Reading a nanobody interface with the UPF0102 protein LY60_00776

The starting design was a 122-residue nanobody modelled against a helix and neighbouring strands of LY60_00776, a UPF0102 protein from Bacillota. All structures and binding changes here were computed, and none was confirmed by measurement.

Target sequence: MDHKNKGYEYEKIAEKYLMENNFIVKHKNFLCRLGEIDIIAEKDGVTHFIEVKGRINTKNGYPREAVTPYKQRRIISAAKYYLMQIGRDDIFCQFDVVEIIKEENSINIVENAFWLSS

Starting nanobody: QVQLQESGGGLVQAGGSLRLSCAASGTISSSKLMGWYRQAPGKERELVAGIFSSGSTFYADSVKGRFTISRDNAKNTVYLQMNSLKPEDTAVYYCAVDNSEDLDSPRLDLYWGQGTQVTVSS

Predicted complex (target, then binder):
Amino acid sequence: MDHKNKGYEYEKIAEKYLMENNFIVKHKNFLCRLGEIDIIAEKDGVTHFIEVKGRINTKNGYPREAVTPYKQRRIISAAKYYLMQIGRDDIFCQFDVVEIIKEENSINIVENAFWLSS
Amino acid sequence: QVQLQESGGGLVQAGGSLRLSCAASGTISSSKLMGWYRQAPGKERELVAGIFSSGSTFYADSVKGRFTISRDNAKNTVYLQMNSLKPEDTAVYYCAVDNSEDLDSPRLDLYWGQGTQVTVSS
């Protein structure tokens, strides 16, 4: 609840952080009927599907722990749609969480933060 | 092993209609994602439409409102109904199937058909 109205702010912070760390941001707020992806970025031949999570502090757990299995499946479905548009089956991909904790002034990318479920 | 056979292509006048079919055989009876691509002479292959096993669909902007993708899960067949055809729709149309059991990554493992020619005359 504490971060819902802050989503745009956290996504801007995440975008800046990613660019400073040599990612090429391809899309923000990628939406389709299947789901949504906060950020799609590329670095070193790998496509990153990124969920941005922000909190004021860690009292409600770390941001990466908030991505539910339901949300993961929606992100994966949207990612498959994106990959179909590219039309290649040899693209290396991963799912990451950018976690932002404002009181700590911390920004981290947690690579491979969740797995595909069948 | 996945085998794909497209049919339904041909020559049609502008404004006409065609229905493409692609029957898939092998181990893909539960394929999560099927689609159609096309490639015109001198151009890159482009996505036309896709459909998930759930029935959810997506389309290229150039064909929205004119083309309809559908599937028959019992027959393991995907269809593309093409209406209001234009000369710029002339291309080889390819069926594609994601052979996913794709369980640990969002990676596509696409199998492609041989293609069927669609020619739209003015």

Numbering is sequential along each chain, with no antibody scheme. The binder's Leu33, Tyr37, Leu47, Phe58 and Leu108 surrounded Met84 on the target helix, while its Asp98, Ser100 and Arg107 made polar contacts with target Lys80. In CDR2, Phe52 rested on target Leu34.

Introducing S100A/L103R/L110I was predicted to lower binding. In the starting CDR3, Ser100 had hydrogen-bonded to target Lys80, Leu103 had touched Ser118, and Leu110 had grazed Met84 and Asp89. Alanine cannot make that side-chain bond, but the mutant could not be placed reliably, leaving the cause open.

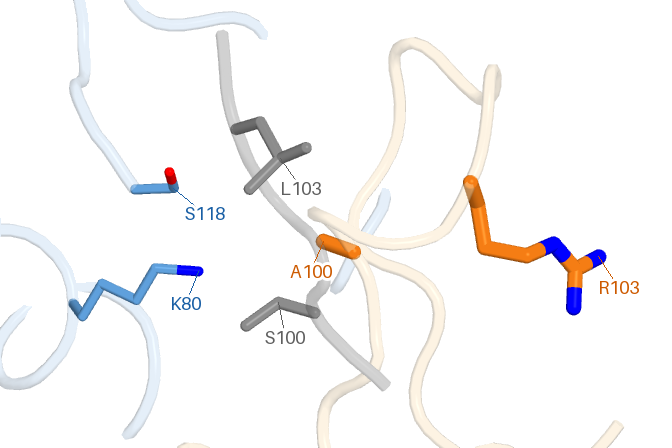
L103R and S100A on the earlier pose near target Lys80 and Ser118, with old side chains gray, new ones orange and target residues blue. Only one of the repeated predictions is pictured each time, with dashes for its possible hydrogen bonds; the description keeps to bonds found in a majority of the models.

Relative to the starting design, S100Y/P106W/R107W was predicted to bind worse. Pro106 had lain against the target's Phe49, Cys93 and Phe95, and Arg107's backbone had bonded to Lys80. The aromatic rings may have crowded CDR3, though no dependable pose emerged to show it.

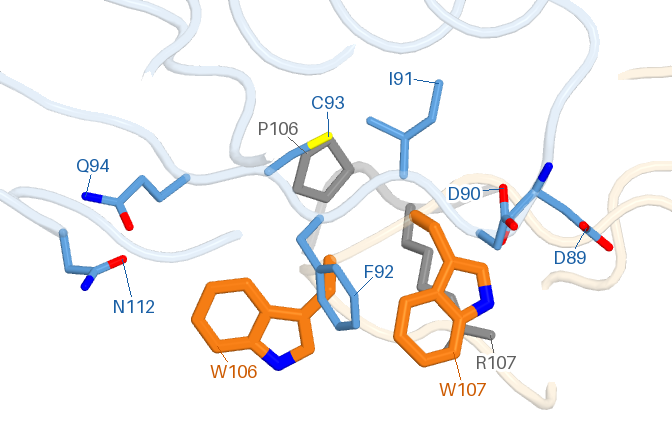
P106W and R107W on the earlier pose, beside target Asp90, Phe92 and Cys93.

P106N/L108I/D109R left the predicted hold on the target far tighter and became the best design so far. The pose shifted, and CDR3 paired with a target strand, backbone to backbone: Asn106 with Cys93, and Ile108 with Ile91. Unlike proline, asparagine has a backbone NH to offer. Where Leu108 had touched the target's Leu83 and Met84, Ile108 nestled among Ala79, Lys80, Leu83, Ile91, Cys93 and Leu116. Arg109 met target Asp90, replacing a like-charged aspartate that had lacked a steady partner. Binder Arg107 gave up its bond to Lys80. Strand pairing plausibly drove the gain, but no swap could be credited alone.

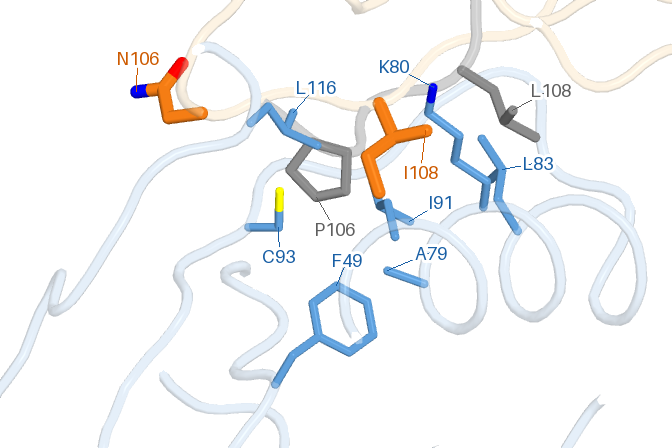
L108I and P106N with target Leu83, Ile91 and Cys93.

On this prediction, L33Q/F52M/R109H made binding much weaker. In CDR1, Gln33 kept leucine's contacts and added a hydrogen bond to the backbone of target Lys80, while His109 traded Asp90 for the backbone of Asp89. However, Met52 no longer reached target Ser77, and Ile108 lost Ala79 and Ile91. The new bonds apparently did not repay the lost packing.

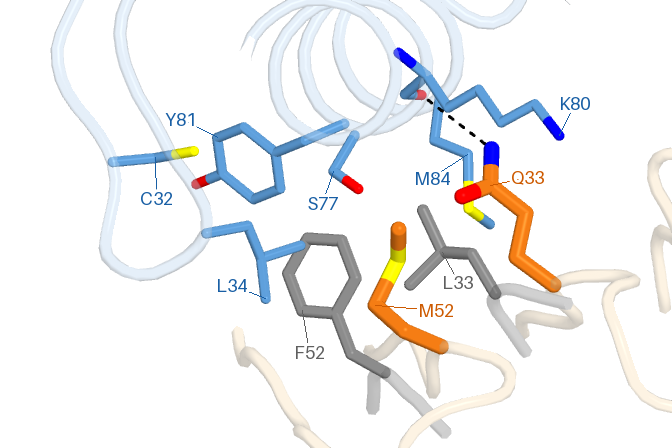
F52M and L33Q near target Leu34, Ser77, Lys80 and Met84.

With F52W/S56E applied, predicted binding was enhanced, and this mutant became the best design so far. In CDR2, the larger ring of Trp52 kept the target's Leu34 and Ser77 and added Tyr81, bridging loop and helix. Ser56 had touched target Leu34, whereas Glu56 formed a salt bridge with Arg33. Either change could have helped.

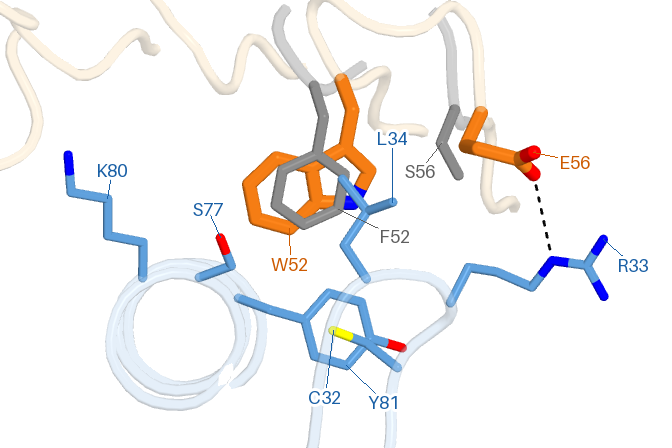
F52W and S56E with target Arg33, Leu34, Ser77 and Tyr81.

Introducing L33V/E56G was expected to reduce binding. The shorter Val33 kept target Met84 but fell short of Lys80, and Gly56 had no side chain to pair with target Arg33. The binder's Trp52 also exchanged Ser77 for Cys32.

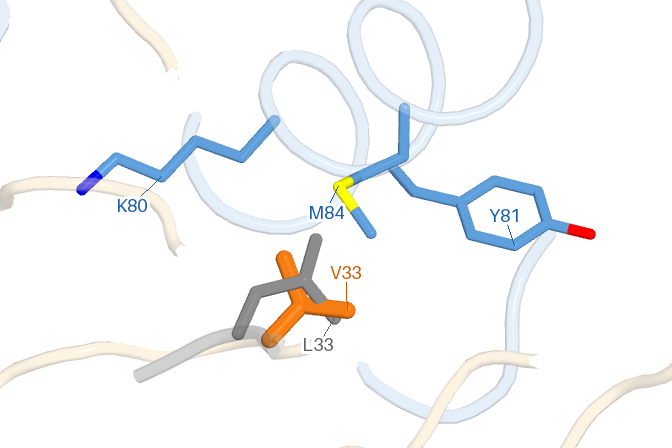
L33V beside target Lys80, Tyr81 and Met84.

Relative to the best design so far, W52I/E56S/I108L was predicted to bind far worse. Ile52 kept only target Leu34, and Ser56 gave up the salt bridge. Leu108 preserved the backbone bond and most of isoleucine's packing, so the more visible damage lay in CDR2.

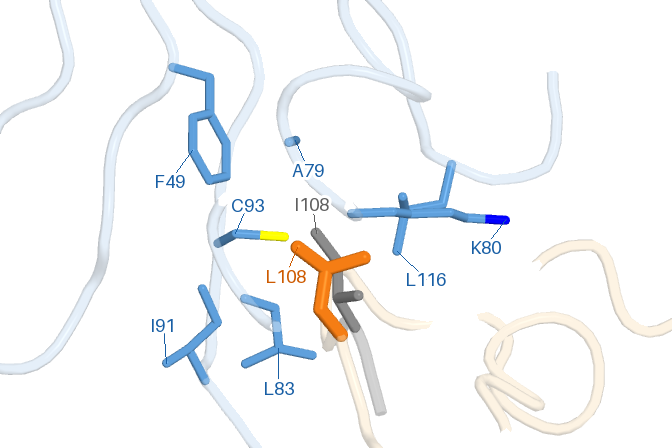
I108L among target Phe49, Leu83, Ile91 and Cys93.

L33F/D98E/S105I left the modelled hold much looser. Phe33 kept target Met84 but lost Lys80, and Ile105 only brushed Trp115, where serine had rested. Glu98 lost aspartate's salt bridge to target Lys80 despite carrying the same charge, suggesting that reach mattered too. Binder Trp52 also slipped off Leu34 and Ser77.

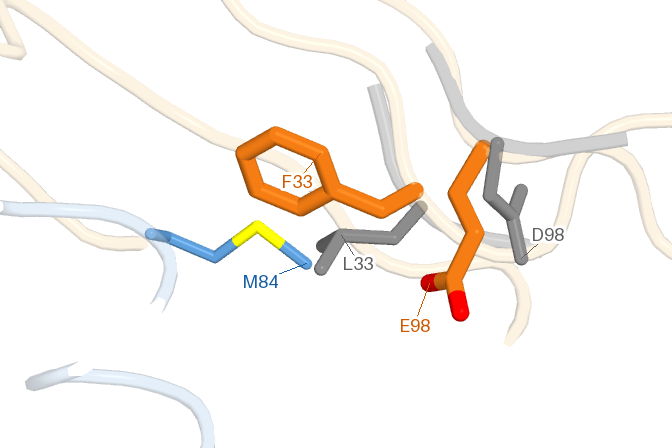
L33F and D98E near target Met84, with the old binder laid onto the new pose.

On this prediction, G35V/D98Y/L110Y weakened binding greatly. Gly35 had grazed target Met84, Asp98 had paired with Lys80, and Leu110 had covered Leu83 and Met84 while bonding to Asp89's backbone. Every swap added bulk near the helix, so crowding was plausible, although the mutant's placement was too uncertain to tell.

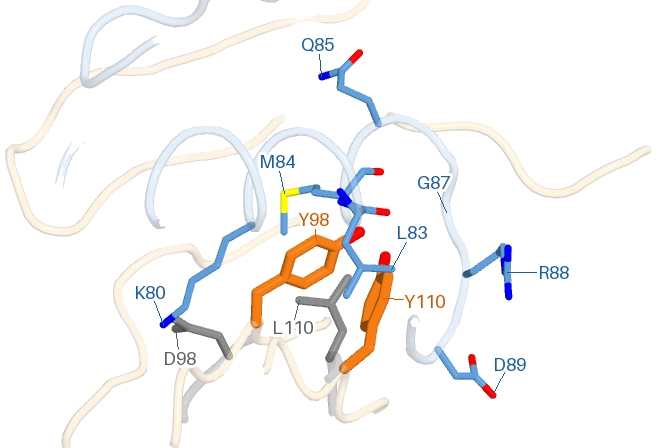
L110Y and D98Y on the earlier pose, near target Lys80, Leu83, Met84 and Asp89.

With W52F/F58V/R109E applied, computed binding was much reduced. Phe52 lost the target's Ser77 and Tyr81 while gaining Lys80, and Val58 lost Met84 while gaining Leu34. Glu109 scarcely touched target Asp89 and Asp90, as like charges might. The salt bridges from binder Arg45 to Asp89 and binder Glu56 to Arg33 also disappeared.

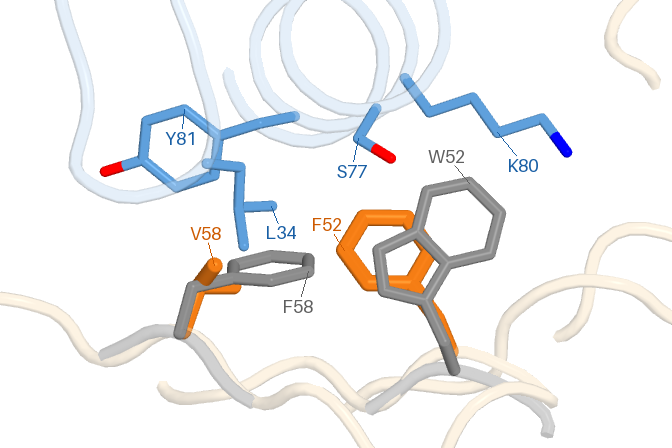
W52F and F58V near target Leu34, Ser77 and Tyr81, with the old binder laid onto the new pose.

Introducing G35F/L103F/I108L was predicted to lower binding sharply. Phe35 pressed on target Met84, which glycine had only skimmed, and Phe103 found no steady partner where leucine had brushed Ser117. Leu108's packing shrank to target Leu83 and Ile91. The added ring at 35 may have propped the interface open.

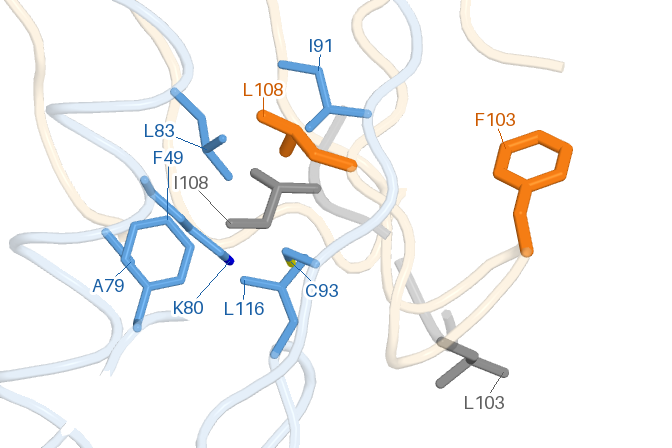
I108L and L103F, with target Phe49, Leu83, Ile91 and Leu116.

Against the best design so far, W52I/F58Y/I108L was expected to bind much worse. Ile52 again held only target Leu34, Tyr58 kept Tyr81 but lost Met84, and Leu108 lost Leu83. The salt bridges to target Arg33 and Asp89 vanished too. Even conservative swaps at 58 and 108 came with thinner coverage of the helix.

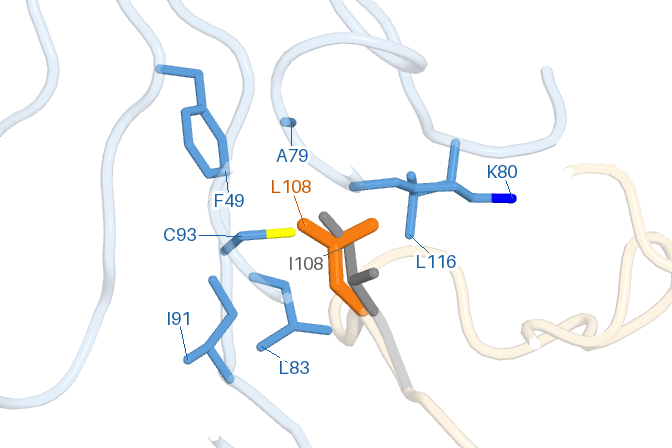
I108L with target Ala79, Lys80, Leu83 and Ile91.

D98G/S105G/I108L left the computed hold far looser. Gly98 forfeited the salt bridge to target Lys80, and Gly105 lost Trp115. Leu108 kept its backbone bond, but its side chain lay only against target Leu83. The glycines may have made CDR3 too flexible to stay seated.

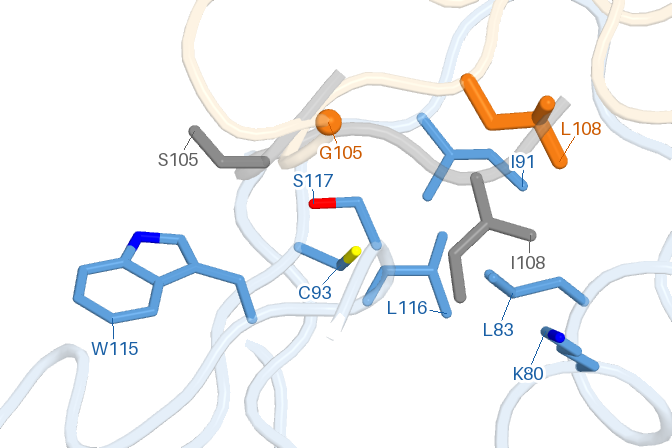
I108L and S105G near target Leu83, Ile91 and Trp115.

On this prediction, K32L/S54N/E56S made binding stronger, giving a new best design so far. The binder's Lys32 had made no steady contact, but Leu32 settled on target Ser77 and Lys80, and removed a positive charge near that lysine. Asn54 rested on target Leu34, which serine had just grazed. Ser56 replaced the salt bridge to target Arg33 with a hydrogen bond, and Trp52 spread onto Cys32 and Arg33. That salt bridge was evidently dispensable in this setting.

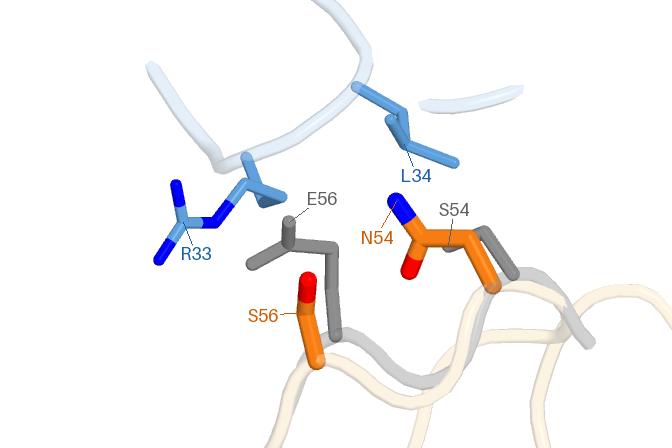
E56S and S54N with target Arg33 and Leu34.

With G35W/S105H/L110N applied, modelled binding was far weaker. The pose shifted, with Trp35 lying on target Leu34 and Met84 and His105 hardly touching Trp115. Asn110 gained a bond to the backbone of target Lys80 but lost Met84. The binder's Leu32 lost Ser77, and its Leu33 lost Lys80 and Tyr81, consistent with bulk at 35 displacing CDR1.

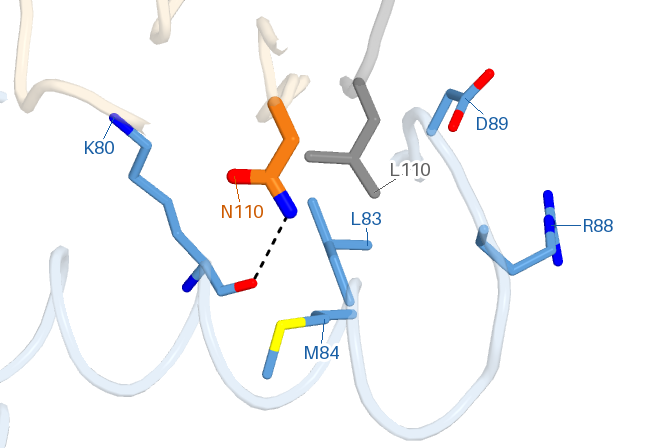
L110N with target Lys80, Leu83, Met84 and Asp89.

Introducing F58K/N106P/I108L was expected to cut binding greatly. Lys58 put a charge where a ring had covered target Tyr81 and Met84, Pro106 removed a backbone NH where asparagine had paired with Cys93, and Leu108 altered the branching in the pocket. No trustworthy pose resulted, so these explanations remained inferences.

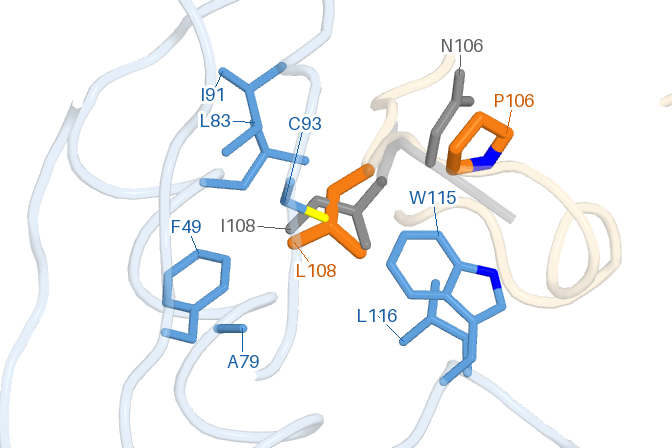
I108L and N106P on the target surface formed by Phe49, Ile91, Cys93 and Leu116.

Relative to the best design so far, L33V/F58P/R107V was predicted to bind far worse. Val33 lost target Tyr81, and Pro58 no longer held Tyr81 or Met84. Val107 stayed on target Phe92 but could not keep arginine's salt bridge to Asp90. Both the helix and the strand thus lost contacts.

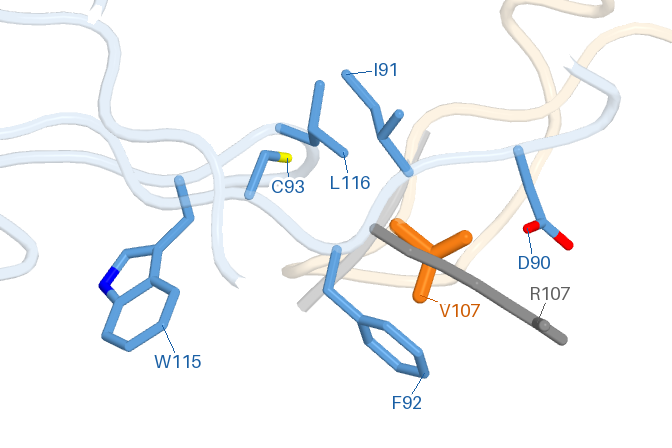
R107V with target Asp90 and Phe92.

The overall best design carried K32L/F52W/S54N/P106N/L108I/D109R, with position 56 back at serine. It was predicted to bind far better than the start, and its modelled interface was confident.

Final nanobody: QVQLQESGGGLVQAGGSLRLSCAASGTISSSLLMGWYRQAPGKERELVAGIWSNGSTFYADSVKGRFTISRDNAKNTVYLQMNSLKPEDTAVYYCAVDNSEDLDSNRIRLYWGQGTQVTVSS

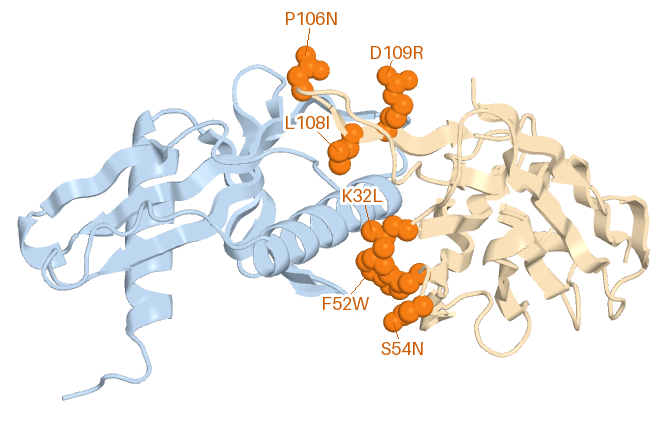
The final complex, with the target pale blue, the binder pale orange and side chains that differ from the start as orange spheres.

The predictions favored a CDR3 that paired with the target backbone through binder positions 106, 108 and 110, with Ile108 filling the hydrophobic pocket between helix and strand. Arginines at 107 and 109, with framework Arg45, suited the target's acidic Asp89 and Asp90. The target helix called for greasy or aromatic cover from the binder's Leu32, Leu33, Tyr37, Leu47, Phe58 and Leu110, plus the short acid Asp98 opposite Lys80. A broad Trp52 spanned the helix and the target's Leu34 loop, assisted by polar residues at 54 and 56.

The predictions disfavored replacing Gly35 with anything bulkier, shrinking 52, altering 33, 58 or 98, and placing proline at 106, leucine at 108 or an acid at 109. Because swaps always came in groups, each preference is an inference from the combinations tried.